# Shaping a minibinder against Damage response protein 1

The target was Damage response protein 1 from the powdery mildew fungus Golovinomyces cichoracearum, in a sequence that may represent just one domain.

Target sequence: MSLLERASHLKPASPPSIPAAPIPTVFRTFTPPALLPFNGQNDMPVFLAVRGKVYDVSVGRSFYGPGGPYENFAGRDASRGLAKGSFDVEMLTKDLEGPLDTLDDLNAEELESLQGWEDKFNEKYLVVGKLISVKQEQEQKNEKPKA

The starting design was a helical minibinder of 94 residues: MMTVDELFEEIMDLAPKAVDDEEARERLLELVIDLYERGDLSDREIGNRLREKYEEREEKLSIRQRSFFMFLVSNLADILEMAMYLAEVEERNQ

This is the structural model for those sequences.
């Protein structure tokens, strides 16, 4: 039996709900504290950030949501962990109120790996916003005229 | 017939080779399909078992090997789609 015939009887890794990537919501900014609740707990969607973009990975909840192999990244900046291939808690930003992880120390191989992940996420998931630091958010509010 | 544990071990032995070796990739895809066809484990359980075995080995792997393996764990449905694509290409060629 060919691989195609065998594969045709198997389900996807995550069940498609109605593919209602819904009506595009307002593209928004997230600080690390604002992103954290989007971790699949309490019926929340699952978001994570890769290279400054925030993706809705809820269709992949079996992997990125609670109890899944990638749950560590839910509601977090996953860039360093993906770039280094590590689930270690040290890959996550420790101070959510502090600066974003600059990733300036990544070598070429790690950046290539991260680029591959970003490409995959761009193909598979909706970008719902961008990640900014708490300081950047405050600066934007101070610089933007109301209106 | 391989036990489930033996399937996971063979997957872990093949995954580092599959990054650069097409025959190893095809065999790896067969093993993943074998895991799914047994129906004993959910997608989540398969992913968690693979992550656990990966963490035991990751320090010995190159970044390219780690990236490939993490893609494997997070993209089990895409592995099925890739297997379907490869079979489709074979049918077109003969």
């Amino acid at each position: 039996m060919s691989l195609l015939e065998r594969a045709s009887h198997l389900k996807p890794a995550s069940p498609p709900s109605i593919p209602a990537a819904p009506i595009p919501t307002v593209f928004r900014t997230f600080t690390p504290p604002a992103l954290l609740p989007f971790n699949g707990q309490n019926d929340m969607p699952v978001f994570l950030a890769v290279r400054g973009k925030v993706y809705d990975v809820s269709v992949g909840r079996s992997f990125y949501g609670p109890g899944g192999p990638y749950e560590n990244f839910a509601g977090r900046d996953a860039s360093r962990g993906l770039a280094k291939g590590s689930f270690d808690v040290e890959m996550l930003t420790k101070d959510l109120e502090g600066p974003l992880d600059t990733l300036d120390d990544l070598n070429a191989e790690e950046l290539e790996s991260l680029q591959g992940w970003e490409d995959k996420f761009n193909e598979k998931y909706l970008v719902v916003g961008k990640l900014i630091s708490v300081k950047q958010e405050q600066e934007q509010k101070n610089e933007k005229p109301k209106a | 017939m391989m036990t489930v544990d033996e399937l996971f071990e063979e997957i872990m032995d093949l995954a580092p080779k599959a990054v650069d070796d097409e025959e190893a990739r095809e065999r790896l895809l067969e093993l993943v399909i074998d895991l799914y066809e047994r129906g004993d484990l959910s997608d989540r359980e398969i992913g968690n078992r693979l992550r656990e075995k990966y963490e035991e080995r990751e320090e010995k792997l190159s970044i390219r090997q780690r990236s490939f393996f993490m893609f494997l764990v997070s993209n089990l449905a895409d592995i099925l789609e890739m297997a379907m694509y490869l079979a489709e290409v074979e049918e077109r060629n003969q």

The site combined a helix near the target's N-terminus, including Arg6 and Leu10, loops around Pro69 and Phe87, and a helical stretch from Glu109 to Lys124. Each variant carried one substitution and was compared with its parent, the best design up to that point. All structures and binding outcomes here were computed, not measured.

## 1. Y36F

With Y36F in binder helix 2, binding was predicted to be better. Tyr36 had packed against the target's Leu10, whereas phenylalanine, the same ring without the hydroxyl, held no steady contact in this model. Elsewhere, binder Asp43 gained packing against target Phe63. Losing a polar group may have suited the greasy neighborhood of Leu10, but the contacts did not clearly explain the gain. This variant became the parent.

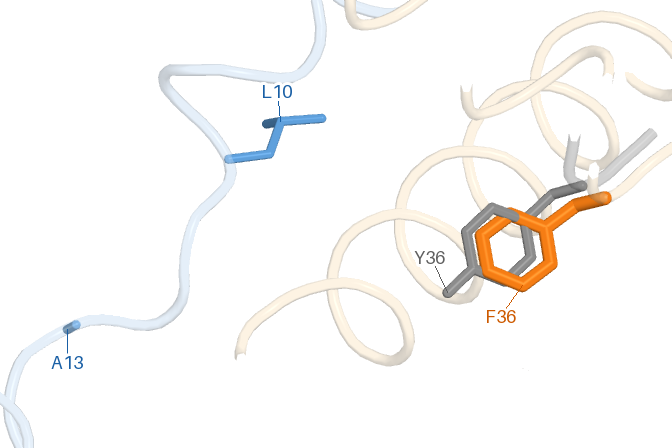
Y36F near target Leu10 and Ala13, with the old side chain in gray, the new one in orange and target residues in blue. Each close-up shows one of several predicted models, with close polar atoms joined by dashes; the text counts only contacts that most of the models share.

## 2. S67F

For S67F, in helix 4, the binding outlook was likely negative. Ser67 had hydrogen-bonded to the target's Ser113. Phenylalanine lay against target Gly116 and Trp117 instead, but its side chain could not replace that bond, and the new packing apparently did not make up the difference. The parent kept its serine.

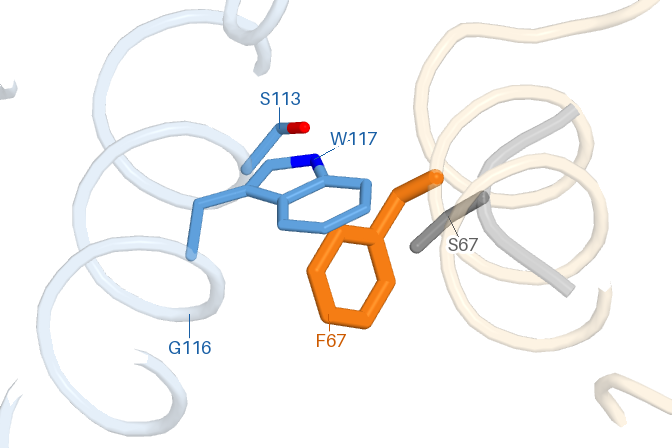
S67F beside target Ser113, Gly116 and Trp117.

## 3. L80E

Carrying L80E in helix 5, the binder was probably stronger than its parent. Leu80 had no consistent target contact in the parent, while glutamate packed against the target's Ala7 and Ser8.

Helix 2 also engaged more closely: binder Leu29 and Glu30 met target Leu3, and binder Ile33 met Ala7. Binder Asp78 lost its salt bridge to target Lys124. The benefit may therefore have come from a better overall seating against the N-terminal helix as much as from the glutamate itself. L80E joined Y36F in the parent.

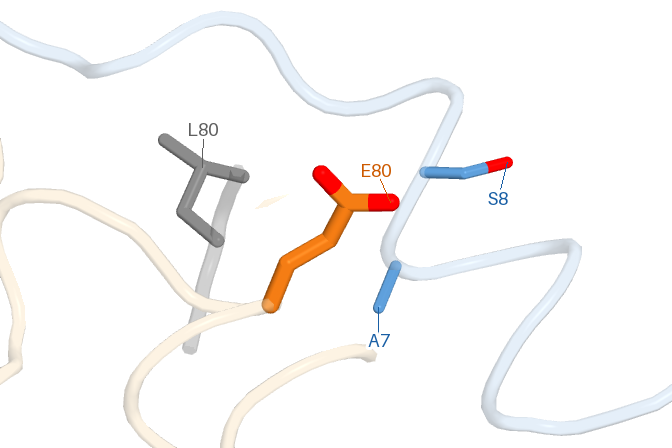
L80E beside target Ala7 and Ser8, with the old binder overlaid on the new pose.

## 4. S67F

S67F, made on the updated parent, weakened predicted binding. The ring packed against target Ser113, Gly116 and Trp117, and binder Ala77 picked up target Phe63, but the hydrogen bond to Ser113 was gone. Touching that residue seemed a poor exchange for bonding to it, and the substitution was dropped.

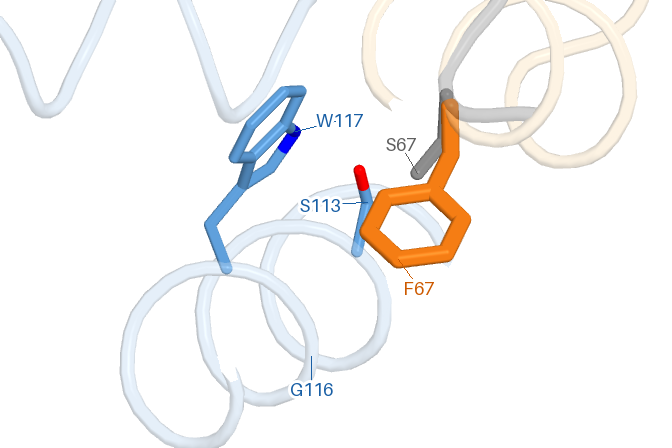
S67F with target Ser113, Gly116 and Trp117.

## 5. A83T

When A83T was made in helix 5, binding was expected to be poorer. Binder Ala83 had only grazed the target's Leu4, and threonine packed against it. The backbone of binder Arg64 also bonded to target Glu109, and binder Ala77 reached Phe63, but binder Ile33 lost target Ala7.

Threonine branches close to the backbone and is less comfortable in a helix than alanine, so it may have disturbed the fit nearby. Alanine stayed.

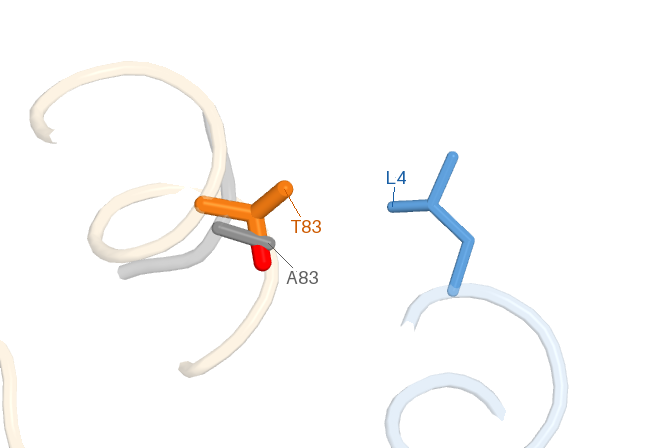
A83T next to target Leu4.

## 6. V73L

The binding outlook for V73L, in helix 4, was likely negative. Binder Val73 had packed against the target's Tyr70, and the longer leucine kept that contact while extending to Phe87. Extra hydrophobic contact often helps, and nothing in these contacts accounted for the decline. The parent was unchanged.

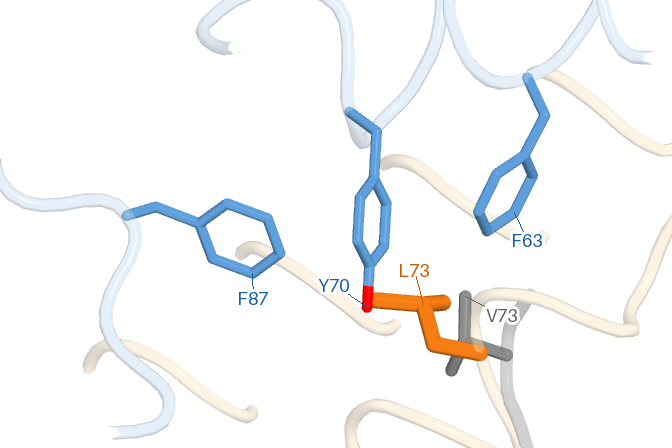
V73L among target Phe63, Tyr70 and Phe87.

## 7. E37V

With E37V in helix 2, the design was probably a weaker binder than the parent. Glu37 had formed a salt bridge with the target's Arg6, whereas the short, uncharged valine found no lasting partner.

Binder Leu29, Glu30 and Ile33 all lost target Leu3, suggesting that the salt bridge helped hold helix 2 in place. New contacts with target Pro66, Pro69 and Phe63 apparently did not compensate, and Glu37 was retained.

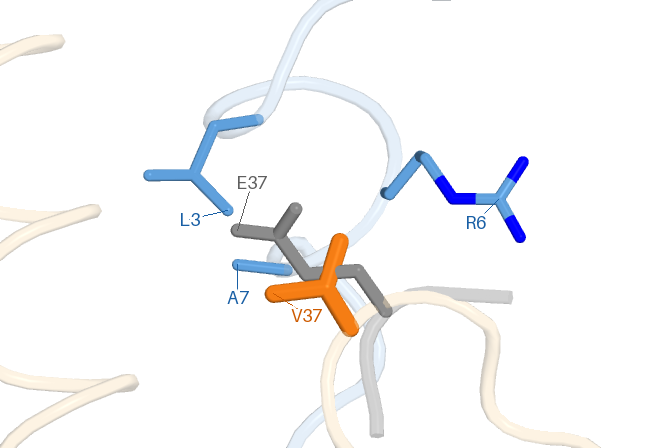
E37V near target Leu3, Arg6 and Ala7, with the old binder overlaid on the new pose.

## 8. I63Y

I63Y, in helix 4, was predicted to weaken binding. Like isoleucine, tyrosine packed against target Lys84, Glu109 and Glu110, and it added hydrogen bonds to Ser113 and the backbone of Ala83. Binder Arg44 and Met70 gained packing too.

However, binder Arg66 lost its hydrogen bond to the backbone of target Lys84, and both it and binder Tyr54 stopped packing on target Gly85. The larger ring may have made its own contacts at its neighbors' expense. It was not carried forward.

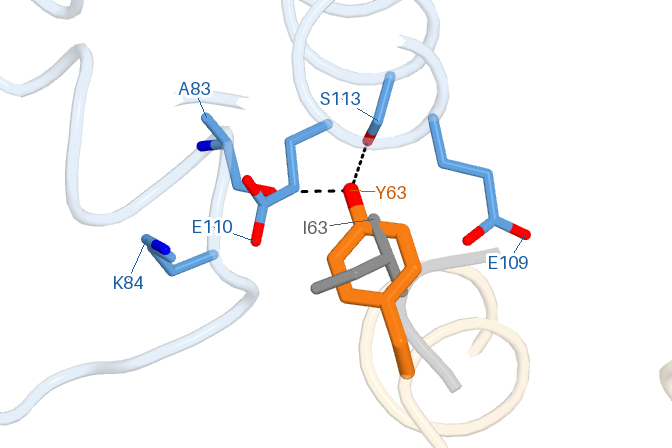
I63Y with target Ala83, Lys84, Glu109, Glu110 and Ser113.

## 9. R51Y

If R51Y was made in helix 3, binding was likely to be far poorer. Arg51 had done two jobs, packing against target Pro69 and Phe87 while hydrogen-bonding to Asn72 and the Pro69 backbone. Tyrosine preserved only the packing.

Binder Tyr54 and Glu55 also came off target Phe87, and Tyr54 stopped packing on Gly85, although binder Asn75 gained a bond to Lys124. Arginine's flexible stem and hydrogen-donating tip seemed to anchor this region in a way a rigid ring could not. Arg51 stayed.

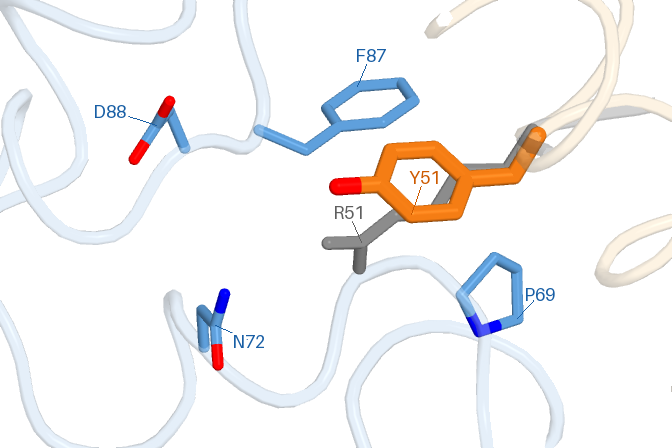
R51Y beside target Pro69, Asn72, Phe87 and Asp88.

## 10. F71M

For F71M, in helix 4, the outlook for binding was likely positive. Both phenylalanine and methionine packed against the target's Trp117 and Lys120, so a change of partners could not explain it. The slimmer, more flexible methionine may have conformed better to the tryptophan ring and the lysine's hydrocarbon stem. The parent now carried Y36F, L80E and F71M.

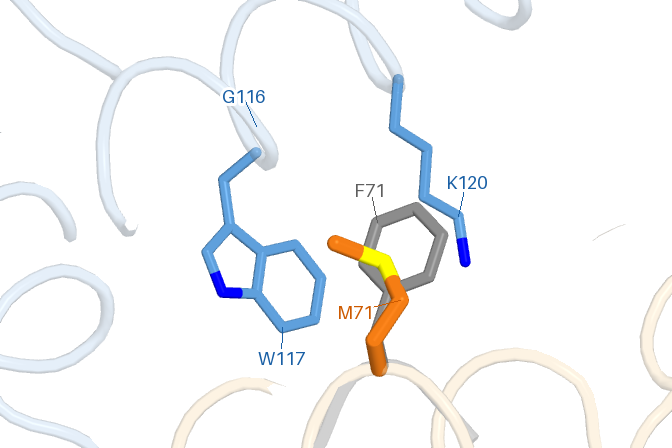
F71M next to target Gly116, Trp117 and Lys120.

## 11. S67F

Carrying S67F alongside Met71, the binder was probably far weaker than the parent. Phenylalanine again traded the hydrogen bond to target Ser113 for packing against Ser113, Gly116 and Trp117. Binder Glu37 and Ala83 gained contact with target Leu10 and Leu4, respectively, while binder Glu80 lost Ala7.

Since every background tested gave the same direction, this position appeared to prefer a small hydrogen-bonding side chain to a bulky ring. Serine was kept.

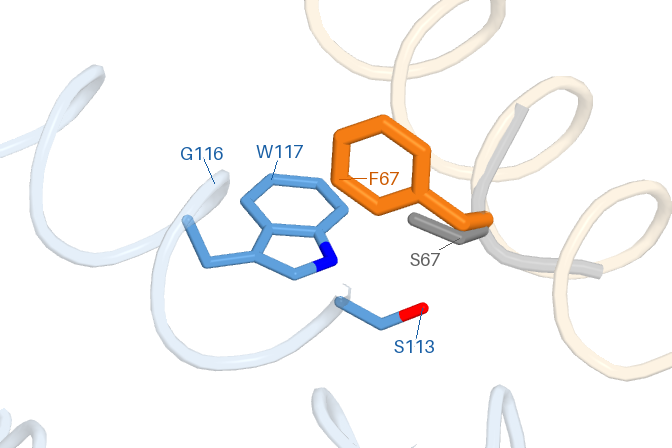
S67F alongside target Ser113, Gly116 and Trp117.

## 12. V73L

V73L had essentially no effect on predicted binding in this parent. Here binder Val73 only brushed target Phe63 and Tyr70, and leucine packed more fully against Tyr70. Binder Ser74 gained packing and a backbone hydrogen bond with Tyr70, and binder Ala77 met Phe63.

Leucine had now added contacts in both backgrounds without helping in either, so extra bulk seemed to offer little here. Valine remained.

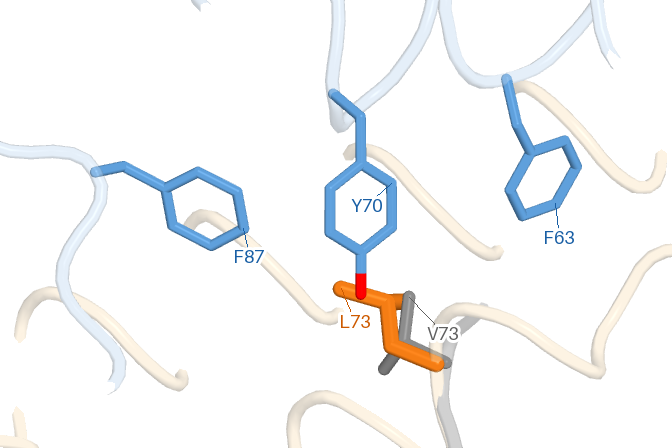
V73L near target Phe63, Tyr70 and Phe87.

## 13. E58M

When E58M was made in helix 3, binding was likely to be comparable. Glu58 had made only glancing contact with target Gly85 and Ser86. Methionine packed against Ser86, and the backbone of binder Arg64 bonded to target Glu109. A small polar residue like Ser86 probably offered methionine little hydrophobic surface to bury, and the substitution was not adopted.

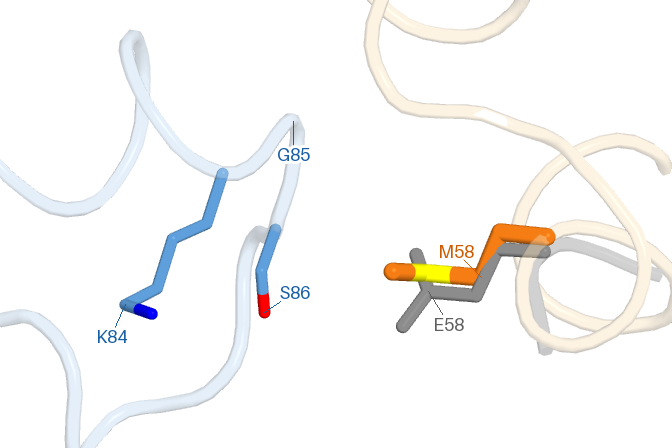
E58M beside target Lys84, Gly85 and Ser86.

## 14. L29N

The binding outlook for L29N, in helix 2, was likely strongly negative. Binder Leu29 had packed against the target's Leu3, whereas asparagine hydrogen-bonded to the backbone of target Met1.

Binder Val73 gained target Pro69, but helix 2 lost contacts along its length: Glu30 left target Leu3, Ile33 left Leu10, and Asp34 lost its salt bridge to Arg6. A bond to a presumably mobile chain end seemed a poor replacement for leucine packing against leucine. The parent kept Leu29.

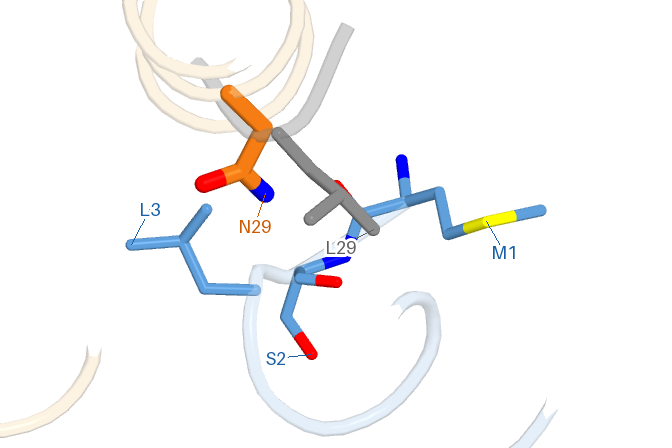
L29N near target Met1, Ser2 and Leu3.

## 15. D78N

Carrying D78N, in the loop before helix 5, the design was probably no different a binder from the parent. Asp78 had packed against the target's Lys11 and formed a salt bridge with it, while the neutral asparagine merely skimmed target Pro12. Salt bridges exposed to water often contribute little, which may be why this one was dispensable. The parent stood.

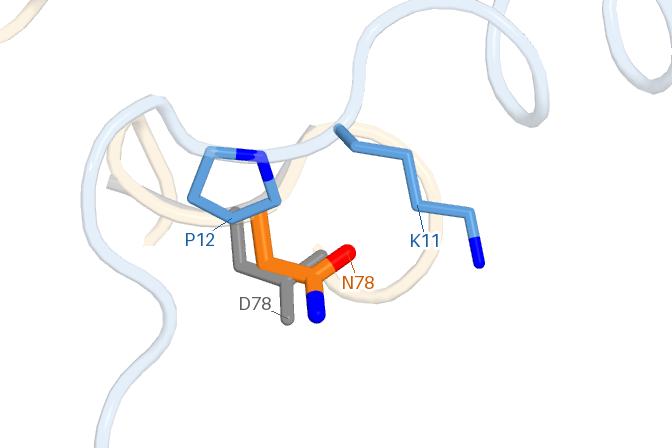
D78N beside target Lys11 and Pro12.

## The final design

The best design overall combined Y36F, L80E and F71M. It was predicted to bind far better than the starting design, with a confidently modelled interface.

Final sequence: MMTVDELFEEIMDLAPKAVDDEEARERLLELVIDLFERGDLSDREIGNRLREKYEEREEKLSIRQRSFFMMLVSNLADIEEMAMYLAEVEERNQ

In this model, binder Phe36 did pack against target Leu10, and binder Glu80 formed a salt bridge with target Lys11. Binder Ser74 and Asn75 hydrogen-bonded to target Lys120, and binder Glu81 paired with Lys124.

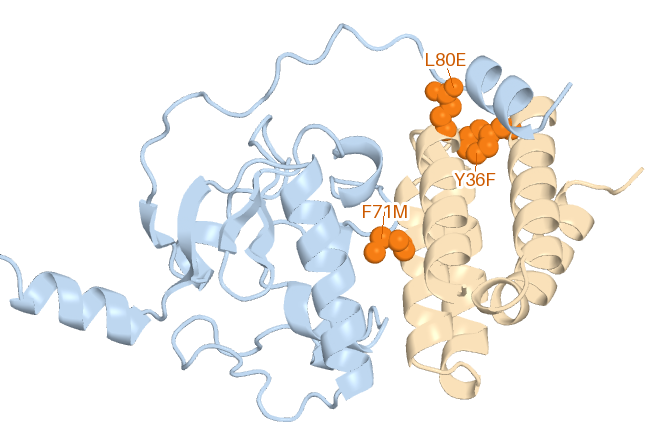
The final complex, with the target in pale blue, the binder in pale orange and side chains that differ from the start as orange spheres.

## What this target wants from a binder

Along the target's N-terminal helix, the predictions favored hydrophobic packing flanked by acidic side chains. Binder Leu29, Ile33 and Phe36 covered the stripe from Leu3 to Leu10, binder Asp34 and Glu37 paired with Arg6, and glutamate was preferred to leucine at binder position 80, near Lys11.

At the target's loops, they favored binder Arg51, which both packed and donated hydrogen bonds. Binder Arg44, Asn48, Tyr54 and Arg66 also bonded to the target's backbone, and Met70 packed among Tyr70, Phe87 and Trp117, though none of these was varied. Along the later target helix, the preferences were for a small polar Ser67 facing Ser113 and a flexible Met71 against Trp117 and Lys120.

The predictions argued against aromatic rings at binder positions 51, 63 and 67, asparagine at 29, valine at 37 and threonine at 83. Leucine at 73 was neutral at best, and the changes at 58 and 78 made little difference. Added contacts alone were a poor guide, especially when they came at the cost of existing anchors.